# Reshaping a Small Binder for a Blautia GGDEF Domain, One Mutation at a Time

The surface covered here is built mostly from two helices of the target. Greasy side chains form a patch between them, and lysines and arginines crowd its edge. A binder for this site therefore has two jobs: bury oily surface and answer a great deal of positive charge.

The target is a GGDEF domain-containing protein from unclassified Blautia, and the sequence used may be one domain of it. GGDEF domains are best known as bacterial enzymes that make the signaling molecule cyclic di-GMP. All structures and binding outcomes here are computed by a prediction model, not measured in a laboratory.

Target sequence: MLFKSYSEGEKKLEHLAFSDEVTGGINKLEFQIKYRKLCRKHIAEQYAIVMMDSVDFKIVNRNLGAKNGDKLLRYFYAVMAEALKEEDREFVTRTEMDHFFLCMKETNFQVIQERLNAIVREINTFQGMDLPKYKIRFRRGISFGDSSETDVTVIQDQARAALKNQK

Starting binder, 65 residues: MSDREKLLAAADELGRLAYEIGDDESEIREVFLIGEAVVERGDVEFAEDYVEFFREKAERKRRRQ

Modelled complex:
């Protein structure tokens, strides 16, 4: 008896272990693994680690309700992921609430900002639910990879500090 | 070793590391889940990446104590 309906489209353990249940994207653990691999290849210095969070997400989420808040976070993830290039080993995760971390193969600060501006413009074209009439804005913190530091949380903390020092 | 044997060895090692890393039952179960999930994935390199990551995590935890 070799009944083989294994899990075409349903890899339950993989989803539980490696996916963010809100966005359907990779979770923070998988982000850490992917970054560590850049360090092991000695190329992490070619990458920026960017933190983004939306301004006033708690207010927006409160007005939309929890279900629509998750839909909005899923949309944010989808736009960010679409703007990233897998062939360049770029990736994004949501760690909590509206906090996103992007790993981008860019070392030029102005180019990074231009790419982030394009992501925010695309996010603001969304028509799929009753969003507030004002523009959704994001704060951003930028740090750069370091192949000698395989623990990405160190780099993420630098990005978070940069984000918090903005006015 | 065959790919299947390598995957099972990786899961066994993750199960061992779970007790070094986890501070409570929930954390231990999480790492055991990862061990089962890498076998389901069926990618030896992927599984070994996780083993190496959790070995480093366990070592860092030991150094802090």
């Amino acid at each position: 008896m070799l009944f083989k309906s294994y899990s075409e489209g349903e890899k339950k353990l993989e989803h539980l272990a490696f996916s963010d249940e809100v966005t359907g994207g990779i979770n923070k653990l998988e982000f850490q693994i992917k970054y560590r691999k850049l360090c092991r290849k000695h190329i992490a210095e070619q990458y920026a680690i960017v933190m983004m969070d939306s301004v006033d997400f708690k207010i927006v989420n409160r007005n939309l309700g929890a279900k629509n808040g998750d839909k909005l976070l899923r949309y944010f993830y989808a736009v960010m992921a679409e703007a990233l290039k897998e062939e360049d080993r770029e990736f994004v995760t949501r760690t909590e609430m509206d906090h996103f971390f992007l790993c981008m193969k860019e070392t030029n600060f102005q180019v990074i900002q231009e790419r982030l501006n394009a992501i925010v413009r695309e996010i603001n074209t969304f028509q799929g639910m009753d969003l507030p009439k004002y523009k959704i804005r994001f704060r951003r913190g930028i740090s750069f990879g370091d192949s000698s530091e395989t623990d990405v949380t160190v780099i993420q903390d630098q990005a978070r500090a940069a984000l918090k020092n903005q006015k | 070793m065959s790919d299947r044997e390598k995957l099972l060895a990786a899961a066994d090692e993750l199960g061992r590391l779970a007790y070094e890393i986890g501070d409570d039952e929930s954390e231990i179960r999480e790492v055991f889940l990862i061990g089962e999930a890498v076998v389901e994935r069926g990618d030896v390199e992927f599984a070994e990446d996780y083993v190496e990551f959790f070995r480093e995590k366990a070592e860092r935890k030991r150094r802090r104590q």

On the target, L13, L16, A17, F18, L29 and I33 supply the greasy patch, while R36, K37 and R40 supply much of the charge. The binder meets them with its helices 2 and 3. From helix 2, L33, I34 and A37 face the patch, and E40 and R41 reach the stretch around target E14. From helix 3, F46, Y50 and F53 add aromatic bulk, while E45, D49, E52 and E56 pair with basic residues.

Each trial makes one mutation in the working design, which is the best version so far.

## Trial 1: E to R at position 40

Binder E40 lies near the end of helix 2. It packs on target K11, L13 and E14, and its side chain hydrogen-bonds to the backbone of L13 and E14, although its charge sits close to that of E14.

Per the model, E to R at position 40 probably lowers affinity for the target, and by a large margin. The working design stays as it is. The arginine keeps only light contact with target E10 and L13. A likely reason is that a long, positive side chain suits this spot poorly, with K11 and K12 nearby.

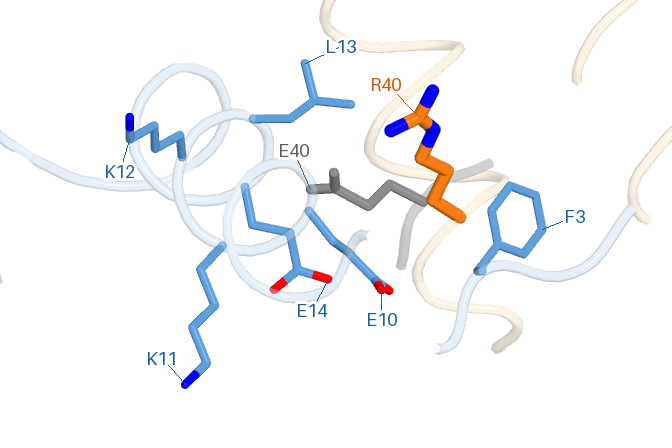
Close-up of E to R at position 40, with the old side chain gray, the new one orange, and target residues including K11, L13 and E14 blue. The close-ups each come from a single predicted structure, whose polar contacts are dashed; the description keeps to bonds found in a majority of the models.

## Trial 2: F to H at position 53

Binder F53, on helix 3, packs on target L29, Q32, I33 and R36.

Once the F to H variant is considered, binding to the target is expected to decrease sharply relative to the working design, which is kept. H53 touches only Q32 and I33. Histidine is smaller and more polar than phenylalanine, so it probably fills this partly greasy site less well.

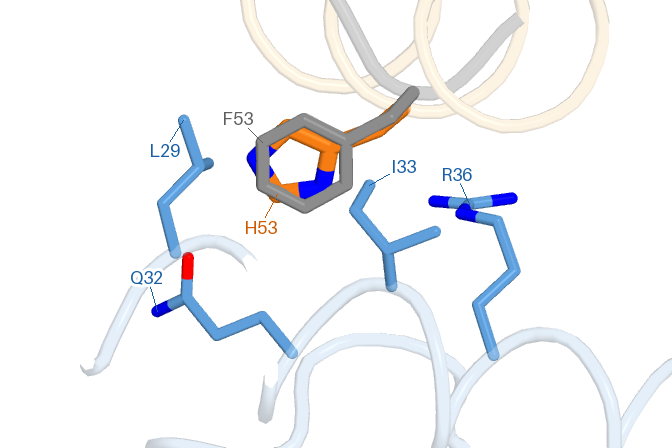
Close-up of F to H at position 53, with target L29, Q32, I33 and R36.

## Trial 3: E to Y at position 40

This trial returns to E40 and its contacts with target K11, L13 and E14, now replacing the acid with a large aromatic residue.

Relative to the working design, E to Y at position 40 seems to disfavor complex formation in the model, so it is not carried forward. Y40 packs on target E10 and L13, and the side chain's hydrogen bonds to the target backbone are gone. Bulk may be the difficulty, since arginine, also large, is predicted to do badly here too.

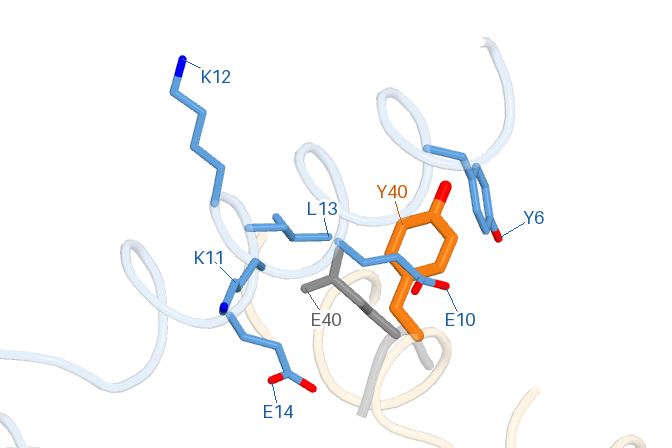
Close-up of E to Y at position 40, with target E10, K11, L13 and E14.

## Trial 4: F to L at position 53

F53 still packs on target L29, Q32, I33 and R36. Leucine keeps the greasy character but removes the ring.

The predicted annotation for F to L at position 53 is affinity-reducing, and the working design is unchanged. L53 still packs on Q32, I33 and R36, so most of the direct contacts survive. The loss probably reflects the smaller, non-aromatic side chain.

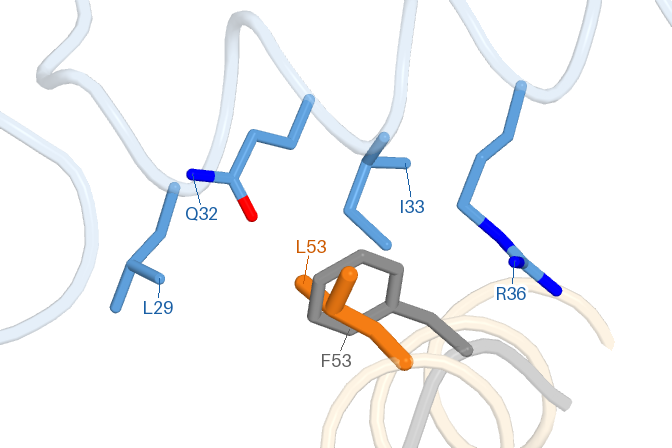
Close-up of F to L at position 53, with target L29, Q32, I33 and R36.

## Trial 5: E to A at position 56

Binder E56, further along helix 3, forms a salt bridge with target R36 and a hydrogen bond to T150.

Swapped into the working design, E to A at position 56 is predicted to impair binding to the target, and it is set aside. A56 makes only slight contact with R36. Binder R60 also loses its contacts with target E149, T150 and D151. Removing the negative charge opposite R36 is a plausible cause, though the changes at R60 may contribute.

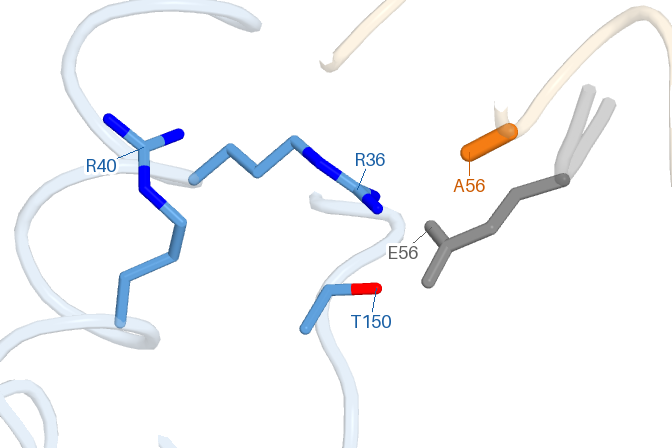
Close-up of E to A at position 56, with target R36, R40 and T150.

## Trial 6: F to Y at position 53

The same F53 now gains a hydroxyl group while keeping its aromatic ring.

Per the model, F to Y at position 53 probably boosts affinity for the target. Y53 joins the working design. It packs on target Q32, I33 and R36, much as leucine does, so the contacts alone do not explain the gain. Tyrosine may suit the site because it pairs an aromatic ring with a polar group, next to both greasy and polar neighbors.

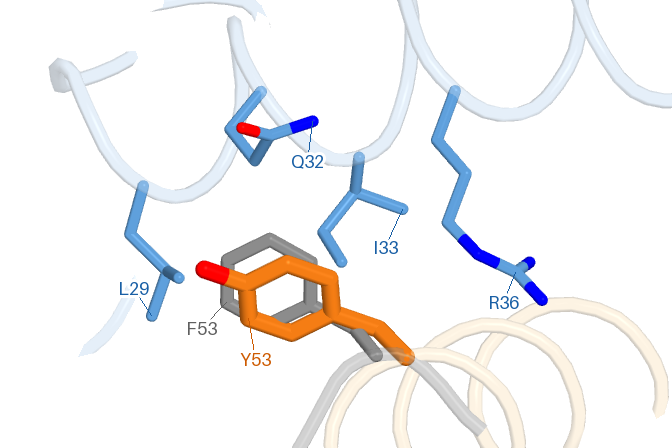
Close-up of F to Y at position 53, with target L29, Q32, I33 and R36.

## Trial 7: E to L at position 52

Binder E52, on helix 3, forms a salt bridge with target R36.

Once the E to L variant is considered, binding is expected to decrease relative to the working design, which still carries E52. L52 packs on target R40, but the salt bridge is lost. Here, greasy contact probably does not repay the missing negative charge.

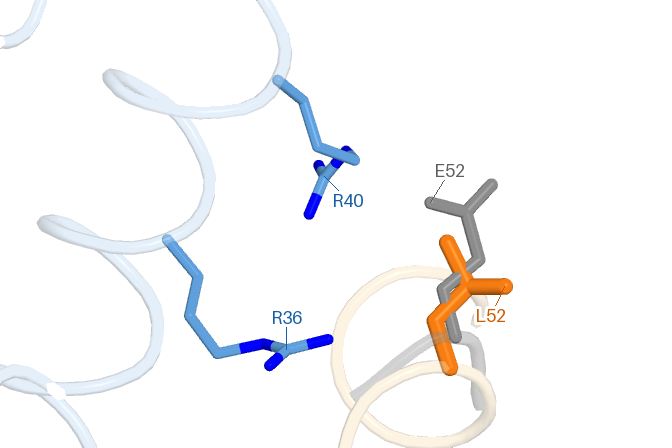
Close-up of E to L at position 52, with target R36 and R40.

## Trial 8: A to R at position 37

Binder A37 sits in the middle of helix 2 and packs on target L13 and F18.

Relative to the working design, A to R at position 37 seems to disfavor complex formation strongly in the model, and alanine stays. R37 touches L13, E14 and F18, yet binder L33 loses its packing on L16 and A17. A long, charged side chain is probably too large for this close, greasy contact.

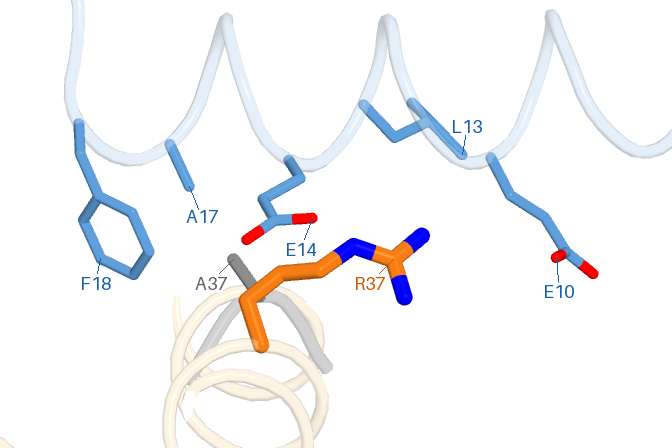
Close-up of A to R at position 37, with target L13, E14, A17 and F18.

## Trial 9: Y to K at position 50

Binder Y50, on helix 3, packs on target F18, L29 and I33 and hydrogen-bonds to target E30.

The predicted annotation for Y to K at position 50 is affinity-reducing, with a large effect, and the mutation is dropped. The model cannot settle on a reliable placement for K50, so there are no new contacts to interpret. Lysine lacks the aromatic surface that tyrosine offers this greasy cluster, which probably matters.

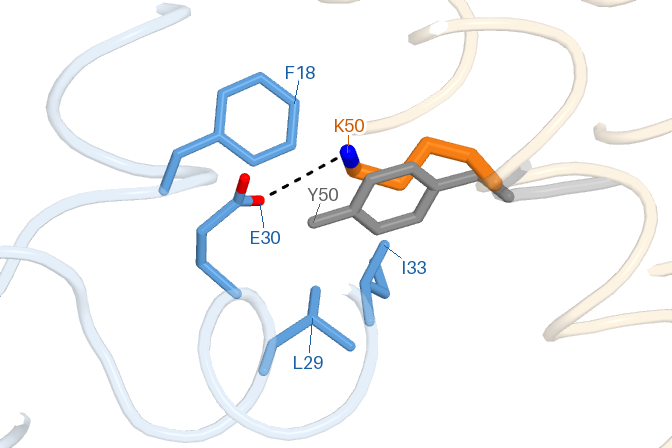
Close-up of Y to K at position 50, with target F18, L29, E30 and I33.

## Trial 10: E to D at position 36

Binder E36, on helix 2, only grazes target L13.

Swapped into the working design, E to D at position 36 is predicted not to alter binding appreciably, so E36 remains. D36 makes the same light contact. The charge is kept and the side chain is only slightly shorter, which fits the level result.

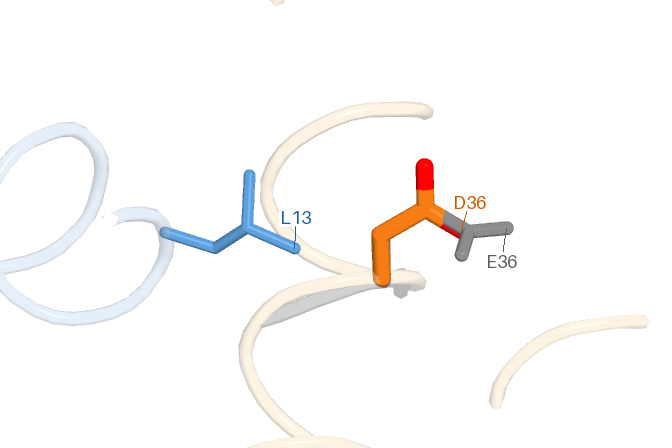
Close-up of E to D at position 36, with target L13.

## Trial 11: R to Q at position 60

Binder R60 lies late in helix 3. In the working design it makes only light contact with target T150.

Per the model, R to Q at position 60 probably does not alter affinity for the target, and R60 is kept. Q60 has no lasting contact with the target. Little was at stake here, so little seems to be lost.

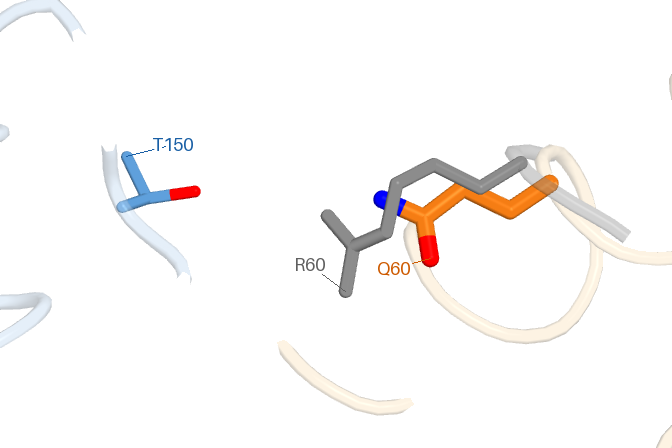
Close-up of R to Q at position 60, with target T150.

## Trial 12: F to M at position 54

Binder F54, on helix 3, rests lightly against target L29.

Once the F to M variant is considered, binding is expected to decrease sharply relative to the working design, which keeps F54. M54 holds no steady contact, and binder L33 loses its packing on target L16 and A17. The small direct contact does not account for so large a drop. The phenylalanine may also help hold the binder's own helices in place.

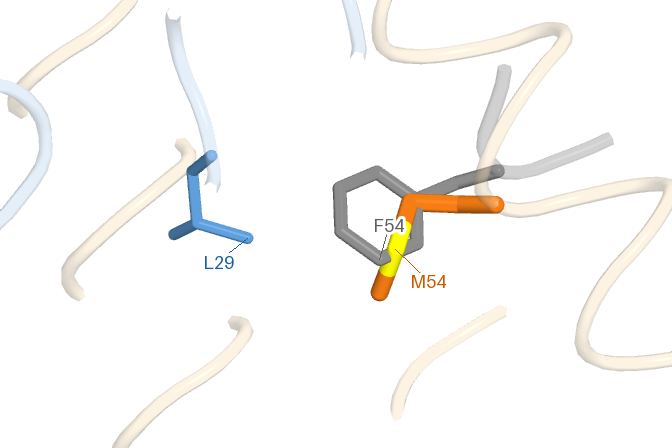
Close-up of F to M at position 54, with target L29.

## Trial 13: D to L at position 49

Binder D49, on helix 3, forms a salt bridge with target K37.

Relative to the working design, D to L at position 49 seems to favor complex formation in the model, and L49 is carried forward alongside Y53. The salt bridge disappears, but L49 packs on target I33, R36, K37 and R40. Greasy packing on I33 and the carbon-rich parts of the basic side chains probably outweighs the lost charge pair.

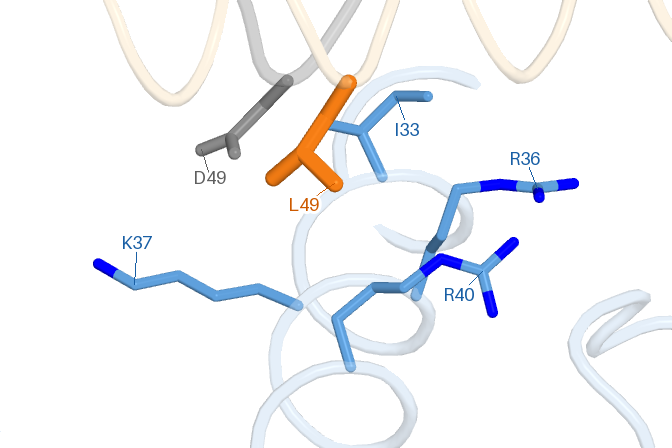
Close-up of D to L at position 49, with target I33, R36, K37 and R40.

## Trial 14: V to L at position 38

Binder V38, on helix 2, makes slight contact with target F18.

The predicted annotation for V to L at position 38 is affinity-neutral, so valine stays. L38 packs more fully on F18, while binder E40 loses contacts with target K11 and E14. The gain and the loss may offset each other.

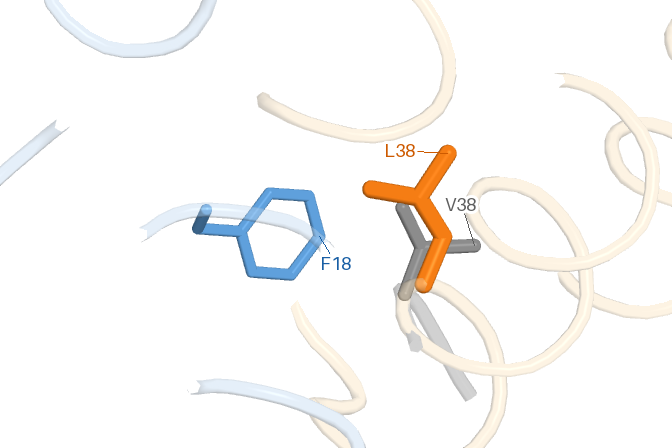
Close-up of V to L at position 38, with target F18.

## Trial 15: E to Y at position 30

Binder E30, early in helix 2, has no steady contact with the target.

Swapped into the working design, E to Y at position 30 is predicted to leave binding about level, and it is not adopted. Y30 packs on target L29 and its side chain hydrogen-bonds to the backbone of A17. Binder E40 again loses contacts with K11 and E14, which may cancel the benefit.

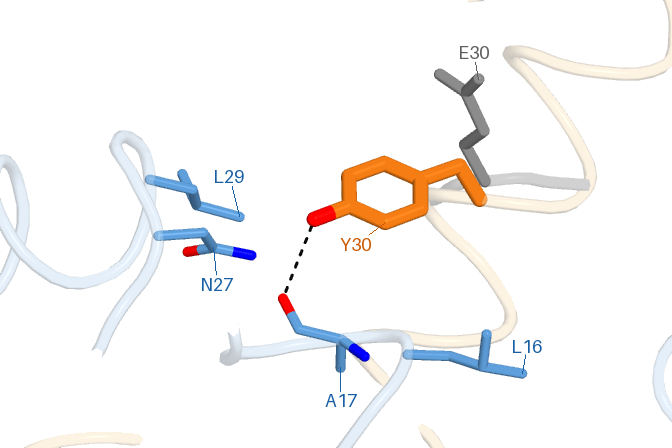
Close-up of E to Y at position 30, with target L16, A17 and L29.

## Trial 16: E to P at position 40

In the working design, E40 packs on target K11, L13 and E14, with hydrogen bonds from both its side chain and its backbone.

Per the model, E to P at position 40 probably does not alter affinity for the target, and E40 is retained. P40 packs only on target E10, so the contacts do not explain the level result. Proline is compact and uncharged, which may spare it the trouble predicted for arginine and tyrosine, though those were tried in an earlier design.

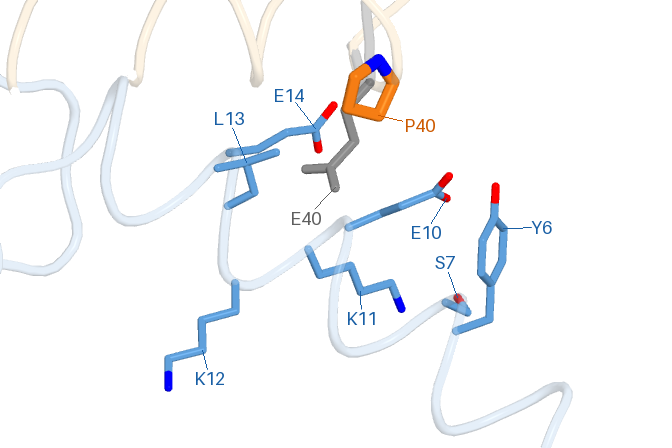
Close-up of E to P at position 40, with target E10, K11, L13 and E14.

## Trial 17: L to T at position 33

Binder L33, on helix 2, packs on target L13, L16 and A17.

Once the L to T variant is considered, binding is expected to stay level with the working design, which keeps L33. T33 only brushes L13 and L16. The lost packing would suggest a penalty, and the contacts do not show why none is predicted.

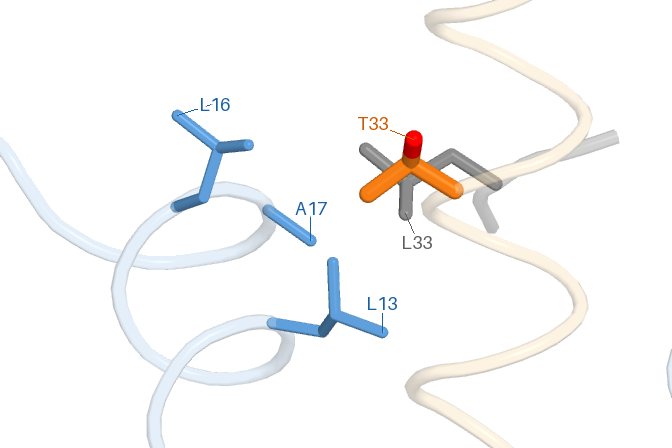
Close-up of L to T at position 33, with target L13, L16 and A17.

## Trial 18: L to I at position 33

L33 again starts from its contacts with target L13, L16 and A17, this time facing a greasy residue of similar size.

Relative to the working design, L to I at position 33 seems to leave complex formation unaffected in the model, and leucine stays. I33 of the binder packs on L13 alone. As with threonine, the site appears to tolerate reduced contact.

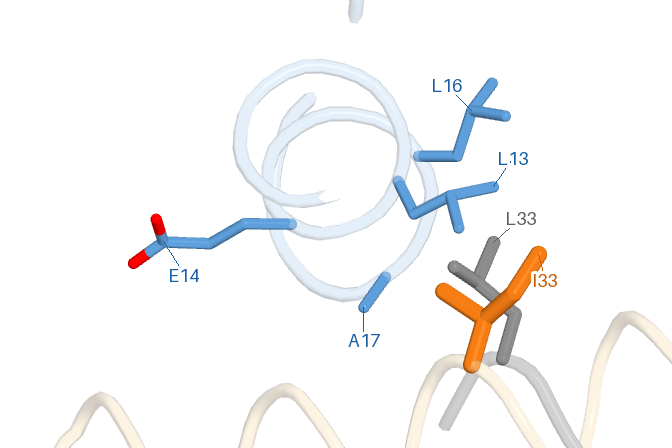
Close-up of L to I at position 33, with target L13, L16 and A17.

## The final design

The overall best design carries two mutations, F to Y at position 53 and D to L at position 49, and is predicted to bind better than the starting binder.

Final binder: MSDREKLLAAADELGRLAYEIGDDESEIREVFLIGEAVVERGDVEFAELYVEYFREKAERKRRRQ

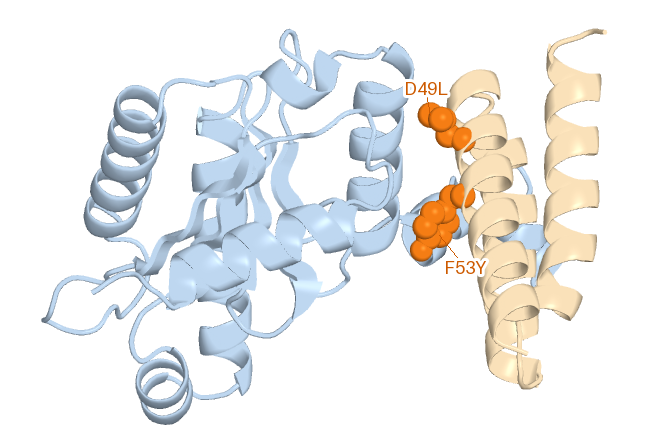
The whole final complex, with the target pale blue, the binder pale orange, and the side chains that differ from the start, Y53 and L49, as orange spheres.

## What this target wants from a binder

The predictions favor a greasy, aromatic center with acids placed against the basic rim. Position 53 favors an aromatic side chain with a polar group: tyrosine does better than phenylalanine, while leucine and histidine do worse. Position 50 appears to need its tyrosine rather than lysine, and position 54 favors phenylalanine over methionine, perhaps partly for the binder's own shape.

Charge has to be judged site by site. Acids at 52 and 56 are favored opposite target R36, yet at 49 leucine is preferred to aspartate because, it seems, it can pack across I33 and its basic neighbors. Position 37 favors small alanine, and a long, charged arginine there is best avoided.

At position 40, arginine and tyrosine are predicted to hurt in the starting design, while proline is tolerated in the later one, so that lesson remains tentative. The changes tried at 30, 33, 36, 38 and 60 make little predicted difference, which leaves those positions freer to vary. A new contact is not a gain in itself: what counts is what it replaces.